The target was the protein with UniProt accession O43061, or possibly one domain of it.

Target sequence: YNHSPEIQRSVYTLTGLAPSSKMAFVTMLTVRAANGENEVENTQQDWYYNSTRLLVHRLVKFKPTKSKYPVVVLAMKGIDQWKLDQLQEDGAIVKVVDPLYAHEVVDDVNDIALLDSRWSMMFTKLRVFEMYEYDRICFLDSDILPIKKMDKVFDVHQLSYSKDSVLFPPTLFYKPRRSIFWRRFTEEFAAYGLTRDDLYPYVFAAVSDPGMWHETPPPFKDYFNAGLFVFKPLKAHYKRLMALARFPKLYDNANMMEQSLLNFAYNSAGAFPWESLDWTFNGLWARKNDLPYLKAVHGKHWQPEGSLGYDEDTSKLWWDAFQEMQTYHDQQRNADLY

Starting minibinder sequence: SVRKLISEASLLLYLAAWLIRRAKRLLKEGDFEEALEWLEWALRSLQSALDLIREALELARQLGDEDLIQSAEQLIREAEDLLRKAEELIQDARQLAES

A model of the two together, with the target as the first chain:
């Protein structure tokens, strides 16, 4: 078997979604330790809870951005009940999930940098791939703020290869056929007994991550941001992701484990290439000139100006949105008094 | 809950402090009208925060929870300090805009 550079990709696109299709927006709320916030536990602010509330509000209540699809919050076990209750009152479907600890996922913990609590629970996002009740999911990190309607994010292709297509793992990026970890993966994955029909057709789409370097529109880079992606939950793909996750030396090159895993699993040169979404669905490092085009901005805009290079106009936009949410709840509380 | 009220009030104080810092920069740049808009926003945020803190303090006293009482009292002091800063900057901005 040679390392042919031609991976034949025959795509059979399906027009539109069936009217009975179940779509959902899904976000995750983790315990503060999972975000590296143990030193910040003394503050009275849980910024990820606050941003999760805002995301829910923007998709459920705020008319300029609200969705016709449900919004699900996957809440890690250990989050205070009053936060879960509030998210449910805000209109989210709240599901409590057990964390996925790195030592339970990775074969040899010496293969990863585990000394940081951020890594210990970073795989918990993979729980979203088990939500088989939905036909398509758009996952969003909780620090994404919709500023326009988002529902067209689901208008992506269902991808299939012809019977003549050769199914290969990701190639060339890390020369995976020479890695002992890749050999172990392929041997054990073969024991799963998965067929081509289990793995195809599939859906996986995300927005290119241009890094901090930015133009309007940003340049394309063949590496996606894992803060927003659209996929069809498939048992075979979940099994594949979990099997790959066991071997971090195949995919981790910068302590970006779940993003690195997904980019490896859906590498454009591999058997399951990712589809590029329009950049306007995930506005990374957004600036004033981007805002007229964006459907969502992505960043920790609650932080002080300049600390992470965020633009002043995007930070103000975030706080305007948060204040609008608070006004909404104040008005609802006053209306309930009658 | 008292913890929810304190969480929301702390967020509004954070917003107000951010708005005040930005307004100071706008004043130095001579953008007095924009600075006043940001300072008026800061005042609204501080008033909202104080309303929440006063409710939280009343509830904390009813519960007899000394830690929550101290938290709410600290937030009141922070809010009052930010109010003084915002009001001084508003007066400065109005005087500069008239000259």
């Amino acid at each position: 078997y040679n390392h042919s550079p031609e991976i034949q990709r025959s795509v059979y696109t399906l027009t539109g979604l069936a009217p009975s299709s179940k779509m959902a927006f899904v976000t995750m709320l983790t315990v503060r330790a999972a975000n590296g916030e143990n030193e910040v536990e003394n503050t009275q602010q849980d910024w990820y809870y606050n941003s999760t509330r805002l995301l829910v509000h923007r998709l459920v209540k705020f008319k300029p951005t609200k969705s016709k699809y449900p919004v699900v919050v996957l809440a890690m076990k250990g989050i205070d009940q009053w936060k879960l209750d509030q998210l449910q009152e805000d209109g989210a479907i709240v599901k409590v999930v057990d964390p996925l600890y790195a030592h339970e996922v990775v074969d040899d913990v010496n293969d990863i940098a585990l000394l940081d609590s951020r890594w210990s629970m970073m795989f918990t996002k993979l729980r979203v791939f088990e939500m088989y009740e939905y036909d398509r999911i758009c996952f969003l990190d909780s620090d994404i703020l919709p500023i326009k309607k988002m529902d067209k994010v689901f208008d992506v292709h269902q991808l299939s290869y012809s019977k003549d297509s050769v199914l290969f793992p990701p190639t060339l990026f890390y020369k995976p056929r020479r890695s002992i970890f890749w050999r172990r993966f392929t041997e054990e994955f073969a024991a799963y007994g998965l067929t081509r029909d289990d793995l195809y057709p599939y859906v996986f789409a995300a927005v290119s991550d241009p890094g901090m370097w930015h133009e309007t529109p940003p340049p394309f880079k063949d590496y996606f941001n894992a803060g927003l992606f659209v996929f069809k939950p498939l048992k075979a793909h979940y099994k594949r992701l979990m099997a790959l996750a066991r071997f971090p030396k195949l995919y981790d090159n910068a302590n970006m484990m779940e993003q690195s895993l997904l980019n490896f699993a859906y590498n454009s040169a591999g058997a399951f290439p990712w589809e590029s979404l329009d950049w306007t669905f995930n506005g990374l490092w957004a600036r004033k000139n981007d805002l007229p085009y964006l459907k969502a901005v992505h960043g920790k805009h609650w932080q002080p100006e300049g600390s992470l290079g965020y633009d002043e106009d995007t930070s103000k936009l975030w706080w305007d949105a948060f204040q609008e949410m608070q006004t909404y709840h104040d008005q609802q509380r006053n209306a309930d008094l009658y | 809950s008292v913890r929810k009220l304190i969480s929301e009030a702390s967020l509004l104080l954070y917003l107000a402090a951010w708005l005040i810092r930005r307004a100071k920069r706008l004043l130095k740049e001579g953008d007095f009208e924009e600075a006043l808009e940001w300072l008026e926003w800061a005042l609204r945020s501080l008033q909202s925060a104080l309303d929440l803190i006063r409710e939280a303090l009343e509830l904390a006293r009813q519960l007899g929870d000394e830690d929550l009482i101290q938290s709410a009292e600290q937030l009141i002091r922070e809010a009052e300090d930010l109010l003084r800063k915002a009001e001084e900057l508003i007066q400065d901005a109005r005087q500069l805009a008239e000259s």

All structures and binding effects described here were computed rather than measured, and they may be mistaken.

The first variant carried Ser45Trp in helix 2 of the binder. Ser45 had no assignable partners, because the starting design could not be placed reliably on the target. The swap was predicted to be binding-neutral, leaving the design as poor as before. The variant also lacked a dependable position, so a tryptophan here was evidently not enough to establish an interface. The starting design remained the template, the best design so far and the basis for further swaps.

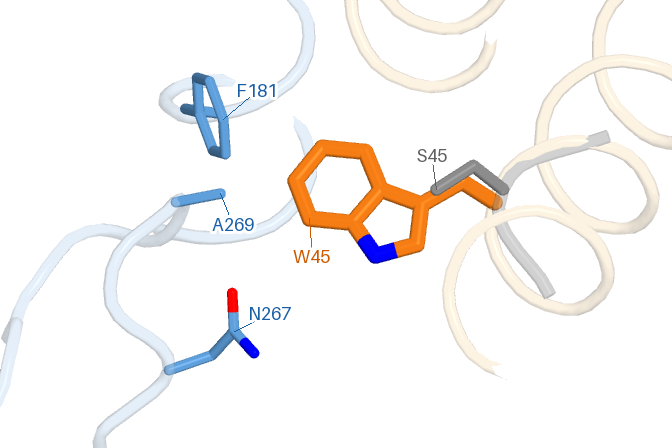
Ser45Trp near target Phe181, Asn267 and Ala269, with the old binder laid onto the new pose; in the close-ups, the old side chain is gray, the new one orange and target residues blue. Here and below, any dashes link polar atoms that lie close in one sampled model; only those that persist from model to model count as bonds in the text.

Lys4Arg+Trp18Tyr altered two helix 1 residues of the binder, neither with defined contacts. With these swaps, predicted binding stayed at the same poor level. Exchanging one basic side chain for another and shrinking an aromatic ring produced no credible binding mode, and neither swap was kept.

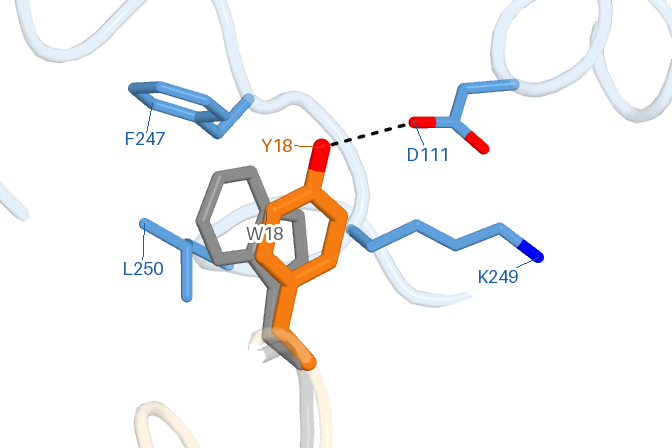
Trp18Tyr with target Asp111, Phe247, Lys249 and Leu250, the old binder superimposed on the new pose.

The next variant, Lys4Arg+Trp38Tyr+Trp41Arg, repeated the swap at position 4 and replaced two tryptophans of helix 2, which likewise had no established partners. Applied to the template, it strongly favored binding in the prediction and became the new template.

The binder now adopted a defined position. Its Arg41 formed a salt bridge with target Asp320 and lay against target Gln323, with hydrogen bonding to that residue that also involved backbone. Arg4 rested on target Trp82, while Tyr38 only grazed target Lys316. Arginine can pair with a carboxylate while donating hydrogen bonds to an amide, so Arg41 plausibly helped to orient the binder, although its effect was not isolated.

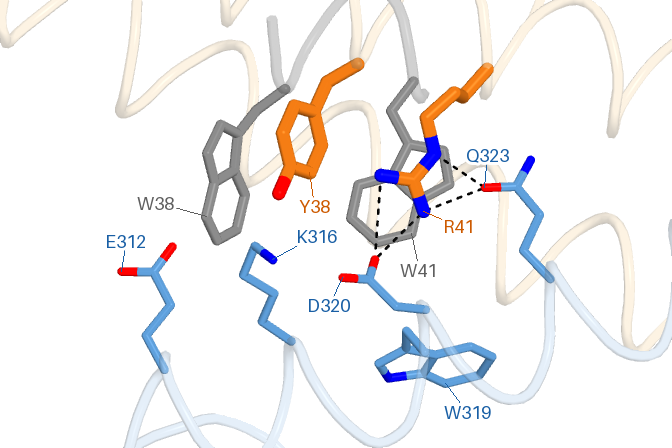
Trp41Arg and Trp38Tyr with target Glu312, Lys316, Trp319, Asp320 and Gln323.

Four swaps were combined in Ser1Met+Trp18Tyr+Arg22Glu+Arg41Trp. In the template, Ser1, in a loop, brushed target Trp82, and Trp18 lay against target Ser315, Lys316 and Trp319 while hydrogen bonding to Glu305. Binder Arg22, in helix 1, contacted target Lys316 and formed a salt bridge with Glu312, and Arg41 held target Asp320 and Gln323.

The change seemed to hurt predicted binding severely and was dropped. The binder could no longer be placed with confidence. Glu22 would have faced an acidic partner and Trp41 could not form a salt bridge, so lost charge pairing was a likely cause, perhaps compounded by the smaller ring at position 18.

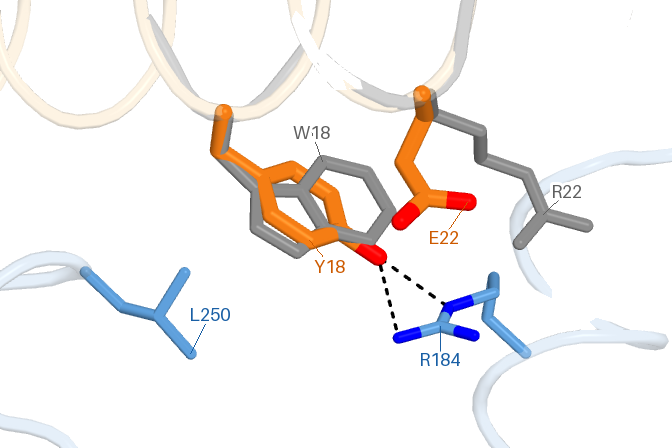
Trp18Tyr and Arg22Glu with target Arg184 and Leu250, the old binder laid onto the new pose.

Leu12Asp+Arg41Tyr replaced a helix 1 leucine that leaned on target Gln326, together with the arginine paired with target Asp320. The pair was a large loss for modelled binding, and the template stood. No reliable complex emerged. Aspartate is costly to shield from water at a packing position, and tyrosine lacks the charge of arginine, so either swap could have been responsible.

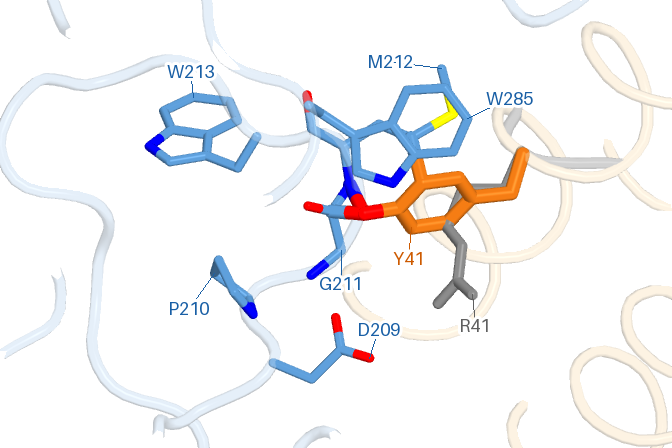
Arg41Tyr with target Asp209, Pro210, Gly211, Met212, Trp213 and Trp285, the old binder overlaid on the new pose.

Arg4Lys+Glu34Ser+Tyr38Glu+Ser45Trp changed the arginine resting on target Trp82 and three helix 2 residues. Of these, Tyr38 skimmed target Lys316, while Glu34 and Ser45 had no lasting contacts. When the swaps were made, predicted binding rose sharply, and all four passed into the template.

Lys4 kept the contact with target Trp82 and added a hydrogen bond to Gln86. Trp45 packed against target Gln323 and Gln326 and hydrogen bonded to the former. Ser34 stayed clear of the target, and Glu38 scarcely reached it. Elsewhere, binder Trp18 lost its hydrogen bond, Arg22 and Arg41 lost their packing on target Glu312 and Gln323 respectively, and Arg22 approached the like charge of target Lys316. Ser45Trp had done nothing for the starting design, which suggested that the large indole was useful only when other residues positioned it.

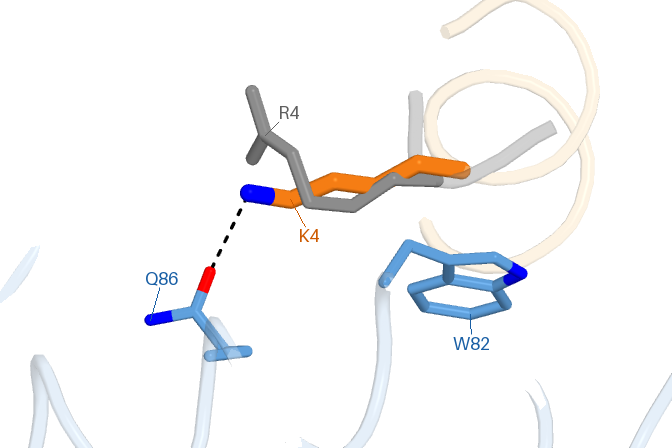
Arg4Lys with target Trp82 and Gln86.

In Trp18Phe+Ser34Glu+Glu38Trp, the only closely engaged residue replaced was Trp18, which covered target Lys316 and Trp319. Applied to the template, the set strongly disfavored computed binding and was not retained. Phe18 still met target Trp319 but exchanged Lys316 for Glu305. Glu34 found no partner, and Trp38 lightly touched target Gln323. Binder Arg22 gained a salt bridge to target Glu305, whereas Trp45 lost its hydrogen bond to Gln323. The smaller ring at 18 or the added bulk at 38 may have shifted the helices into a poorer fit.

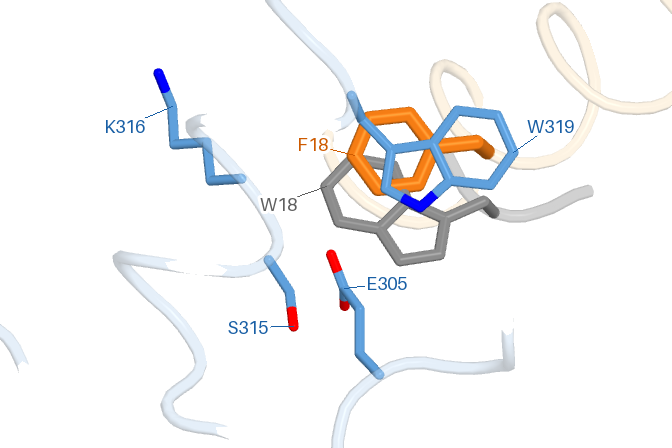
Trp18Phe with target Glu305, Ser315, Lys316 and Trp319.

Tyr14Trp+Leu15Met+Arg22Ala ran along helix 1. Tyr14 had contacted target Trp47 and Trp319 and hydrogen bonded to the backbone of Trp302. Leu15 had sat against target Trp319, Phe322 and Gln323, and Arg22 had paired with target Glu312 beside Lys316. The change appeared to harm predicted binding greatly and was discarded.

Trp14 touched target Trp47 and Pro304, giving up Trp319 and the backbone bond. Met15 kept the leucine's partners and added target Gln326, while Ala22 had no stable contact. Binder Ser10 traded its hydrogen bond to target Gln45 for packing, and Leu11 withdrew from target Gln45 and Asn50. The missing salt bridge and displacement by the larger ring were both reasonable explanations.

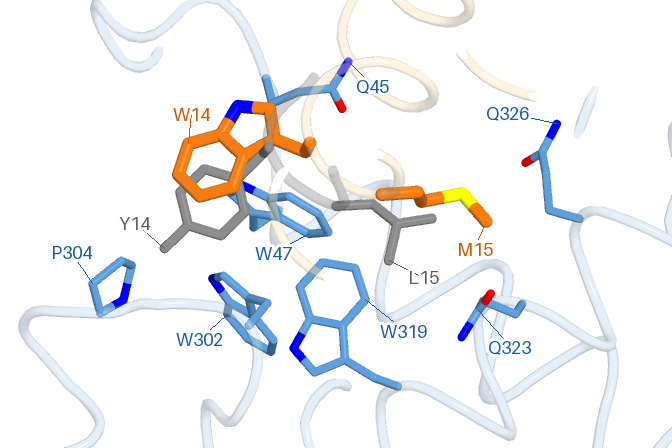
Tyr14Trp and Leu15Met with target Gln45, Trp47, Trp302, Pro304, Trp319, Gln323 and Gln326.

Lys24Glu+Glu29Arg reversed the charges of two helix 1 residues that made no consistent contact with the target. The pair was roughly binding-neutral in the prediction, and the template was unchanged. Glu24 remained free, but Arg29 formed a salt bridge with target Glu312. Binder Ser10 gained contacts with target Gln44 and Gln45, and Trp18 recovered its hydrogen bond to target Glu305. These gains may have been offset by binder Ser7 and Leu12 leaving target Trp82 and Gln326, respectively.

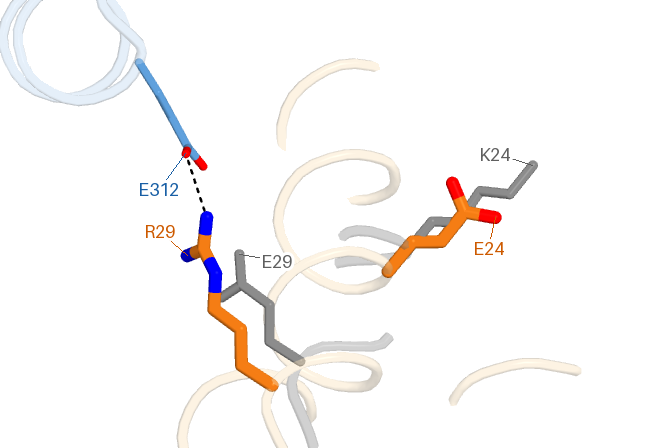
Glu29Arg and Lys24Glu with target Glu312.

Tyr14Phe removed the hydroxyl from the binder residue that bonded to the backbone of target Trp302 and lay against Trp47 and Trp319. With this swap, expected binding stayed about level, and tyrosine was kept. Phe14 packed against target Gln45 and Trp47, while binder Arg3 and Ser71 gained hydrogen bonds to target Asn42. The backbone bond therefore seemed dispensable, either because the ring mattered more or because the new contacts compensated.

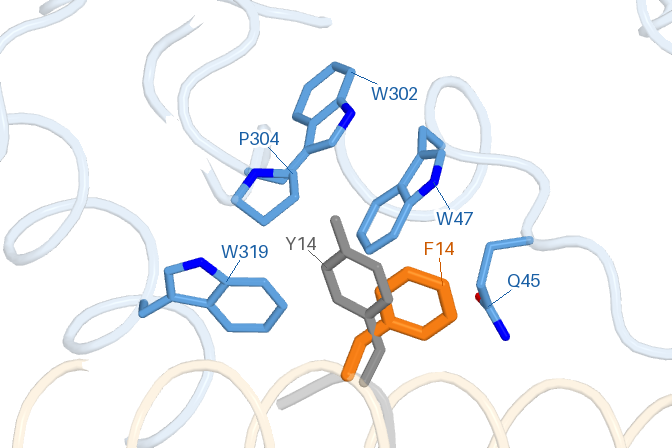
Tyr14Phe with target Gln45, Trp47, Trp302, Pro304 and Trp319.

Glu38Arg+Glu88Gln+Asp92Arg removed three acidic residues from the binder. Glu38 had been at the edge of contact with target Lys316, and the other two, in helix 3, had no regular partners. Applied to the template, the swaps heavily disfavored predicted binding and were set aside. The variant had no trustworthy placement. Repulsion between Arg38 and target Lys316, or the more positive overall charge, may have contributed, but the earlier contacts did not explain so large an effect.

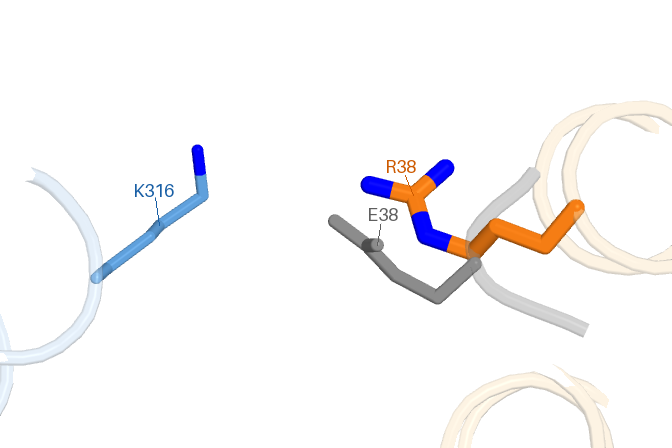
Glu38Arg with target Lys316.

Leu11Ile+Ala17Ser+Lys24Glu lay wholly in helix 1. Leu11 had nestled among target Gln45, Trp47, Asn50 and Phe322, whereas Ala17 and Lys24 had no persistent contacts. The change seemed to help modelled binding, and all three swaps entered the template.

Ile11 retained target Trp47, Asn50 and Phe322 but not Gln45, and binder Ser7 lost a backbone hydrogen bond to that same glutamine. Ser17 and Glu24 stayed off the interface. The contacts thus did not account for the gain. Isoleucine may have fitted its aromatic neighbors better, but an indirect effect of the other swaps was also possible.

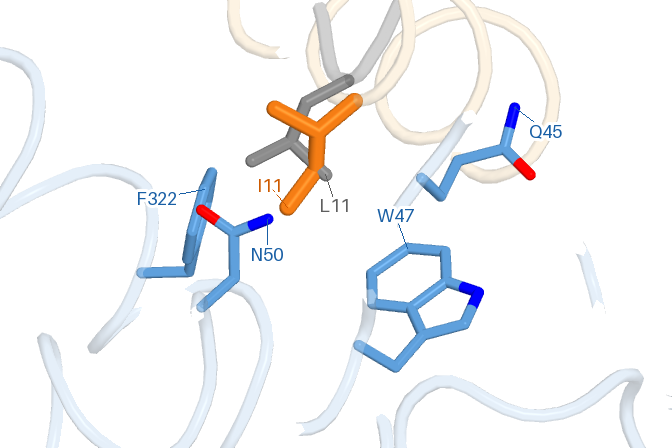
Leu11Ile with target Gln45, Trp47, Asn50 and Phe322.

Ser10Asn+Leu12Tyr+Trp18Tyr changed three interface residues of helix 1. Ser10 had touched target Gln44 and hydrogen bonded to Gln45, Leu12 had met target Gln326, and Trp18 had spanned target Ser315, Lys316 and Trp319. The combination was a major loss for predicted binding and was not carried forward.

Asn10 disengaged, although Tyr12 kept its packing on target Gln326 and added a hydrogen bond, and binder Ser7 gained one to target Asp46. Tyr18 lay on target Glu305 and Trp319, as Phe18 had, and binder Arg22 lost both its salt bridge to target Glu312 and its closeness to the charge of Lys316. The recurring shift suggested that smaller rings could not cover the tryptophan's site, though position 18 was never changed alone.

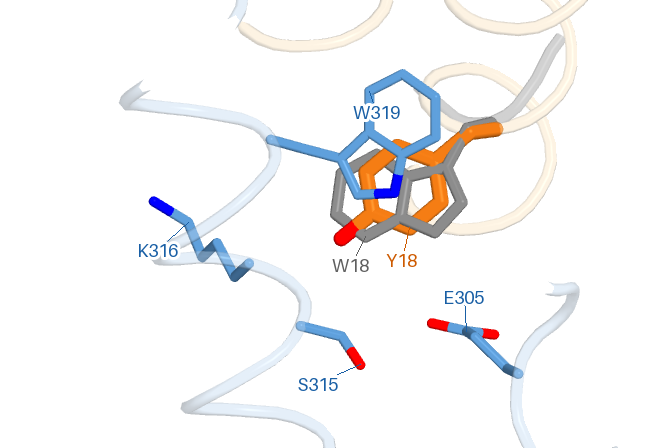
Trp18Tyr with target Glu305, Ser315, Lys316 and Trp319.

Trp45Gly removed the helix 2 side chain that lay across target Gln323 and Gln326 and hydrogen bonded to Gln323. With this single swap, predicted binding fell steeply, and the template kept its tryptophan. The binder no longer had a well-defined place on the target. Loss of the indole's contacts was the probable cause, although glycine may also have weakened the helix.

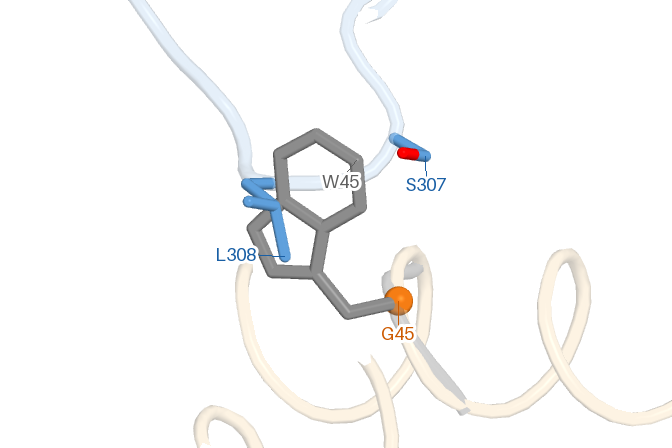
Trp45Gly with target Ser307 and Leu308, the old binder laid onto the new pose.

The best design overall was therefore the template produced by Leu11Ile+Ala17Ser+Lys24Glu. It differed from the start by Leu11Ile+Ala17Ser+Lys24Glu+Glu34Ser+Trp38Glu+Trp41Arg+Ser45Trp, had a confidently modelled interface and was predicted to bind far better.

Final sequence: SVRKLISEASILLYLASWLIRRAERLLKEGDFESALEELERALRWLQSALDLIREALELARQLGDEDLIQSAEQLIREAEDLLRKAEELIQDARQLAES

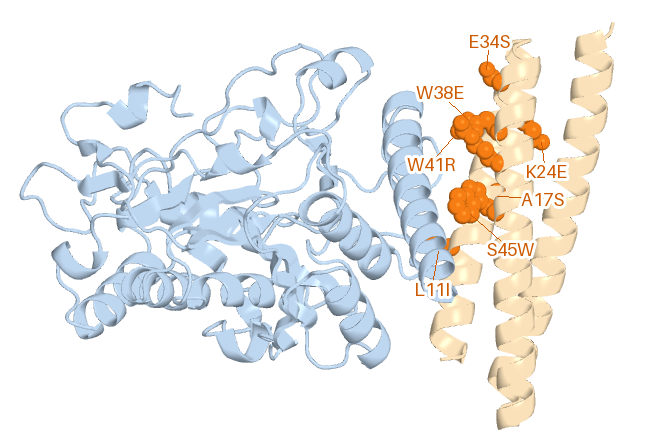
The whole final complex, with the target pale blue, the binder pale orange and side chains that differ from the start as orange spheres.

The predictions favored a binder whose helix 1 presented a hydrophobic face to target Trp47, Trp319 and Phe322. That face had aliphatic side chains at 11 and 15, tyrosine or phenylalanine at 14 and tryptophan at 18, with Leu12 alongside on target Gln326. Polar binder residues flanked it. At one end, Lys4, Ser7 and Ser10 met the target patch of Trp82, Gln86, Gln44 and Gln45, and at the other, Arg22 paired with target Glu312 and Arg25 with both Glu305 and Glu312. On helix 2, tryptophan at 45 had the most direct support. Arginine at 41 was also favored when the interface first formed, although in the final design it merely lay near the like charge of target Lys316.

The predictions disfavored glycine at binder position 45. They also disfavored combinations containing smaller rings at 18, tryptophan at 14, aspartate at 12, loss of arginine at 22 or 41, or tryptophan or arginine at 38, though none of these was tested alone.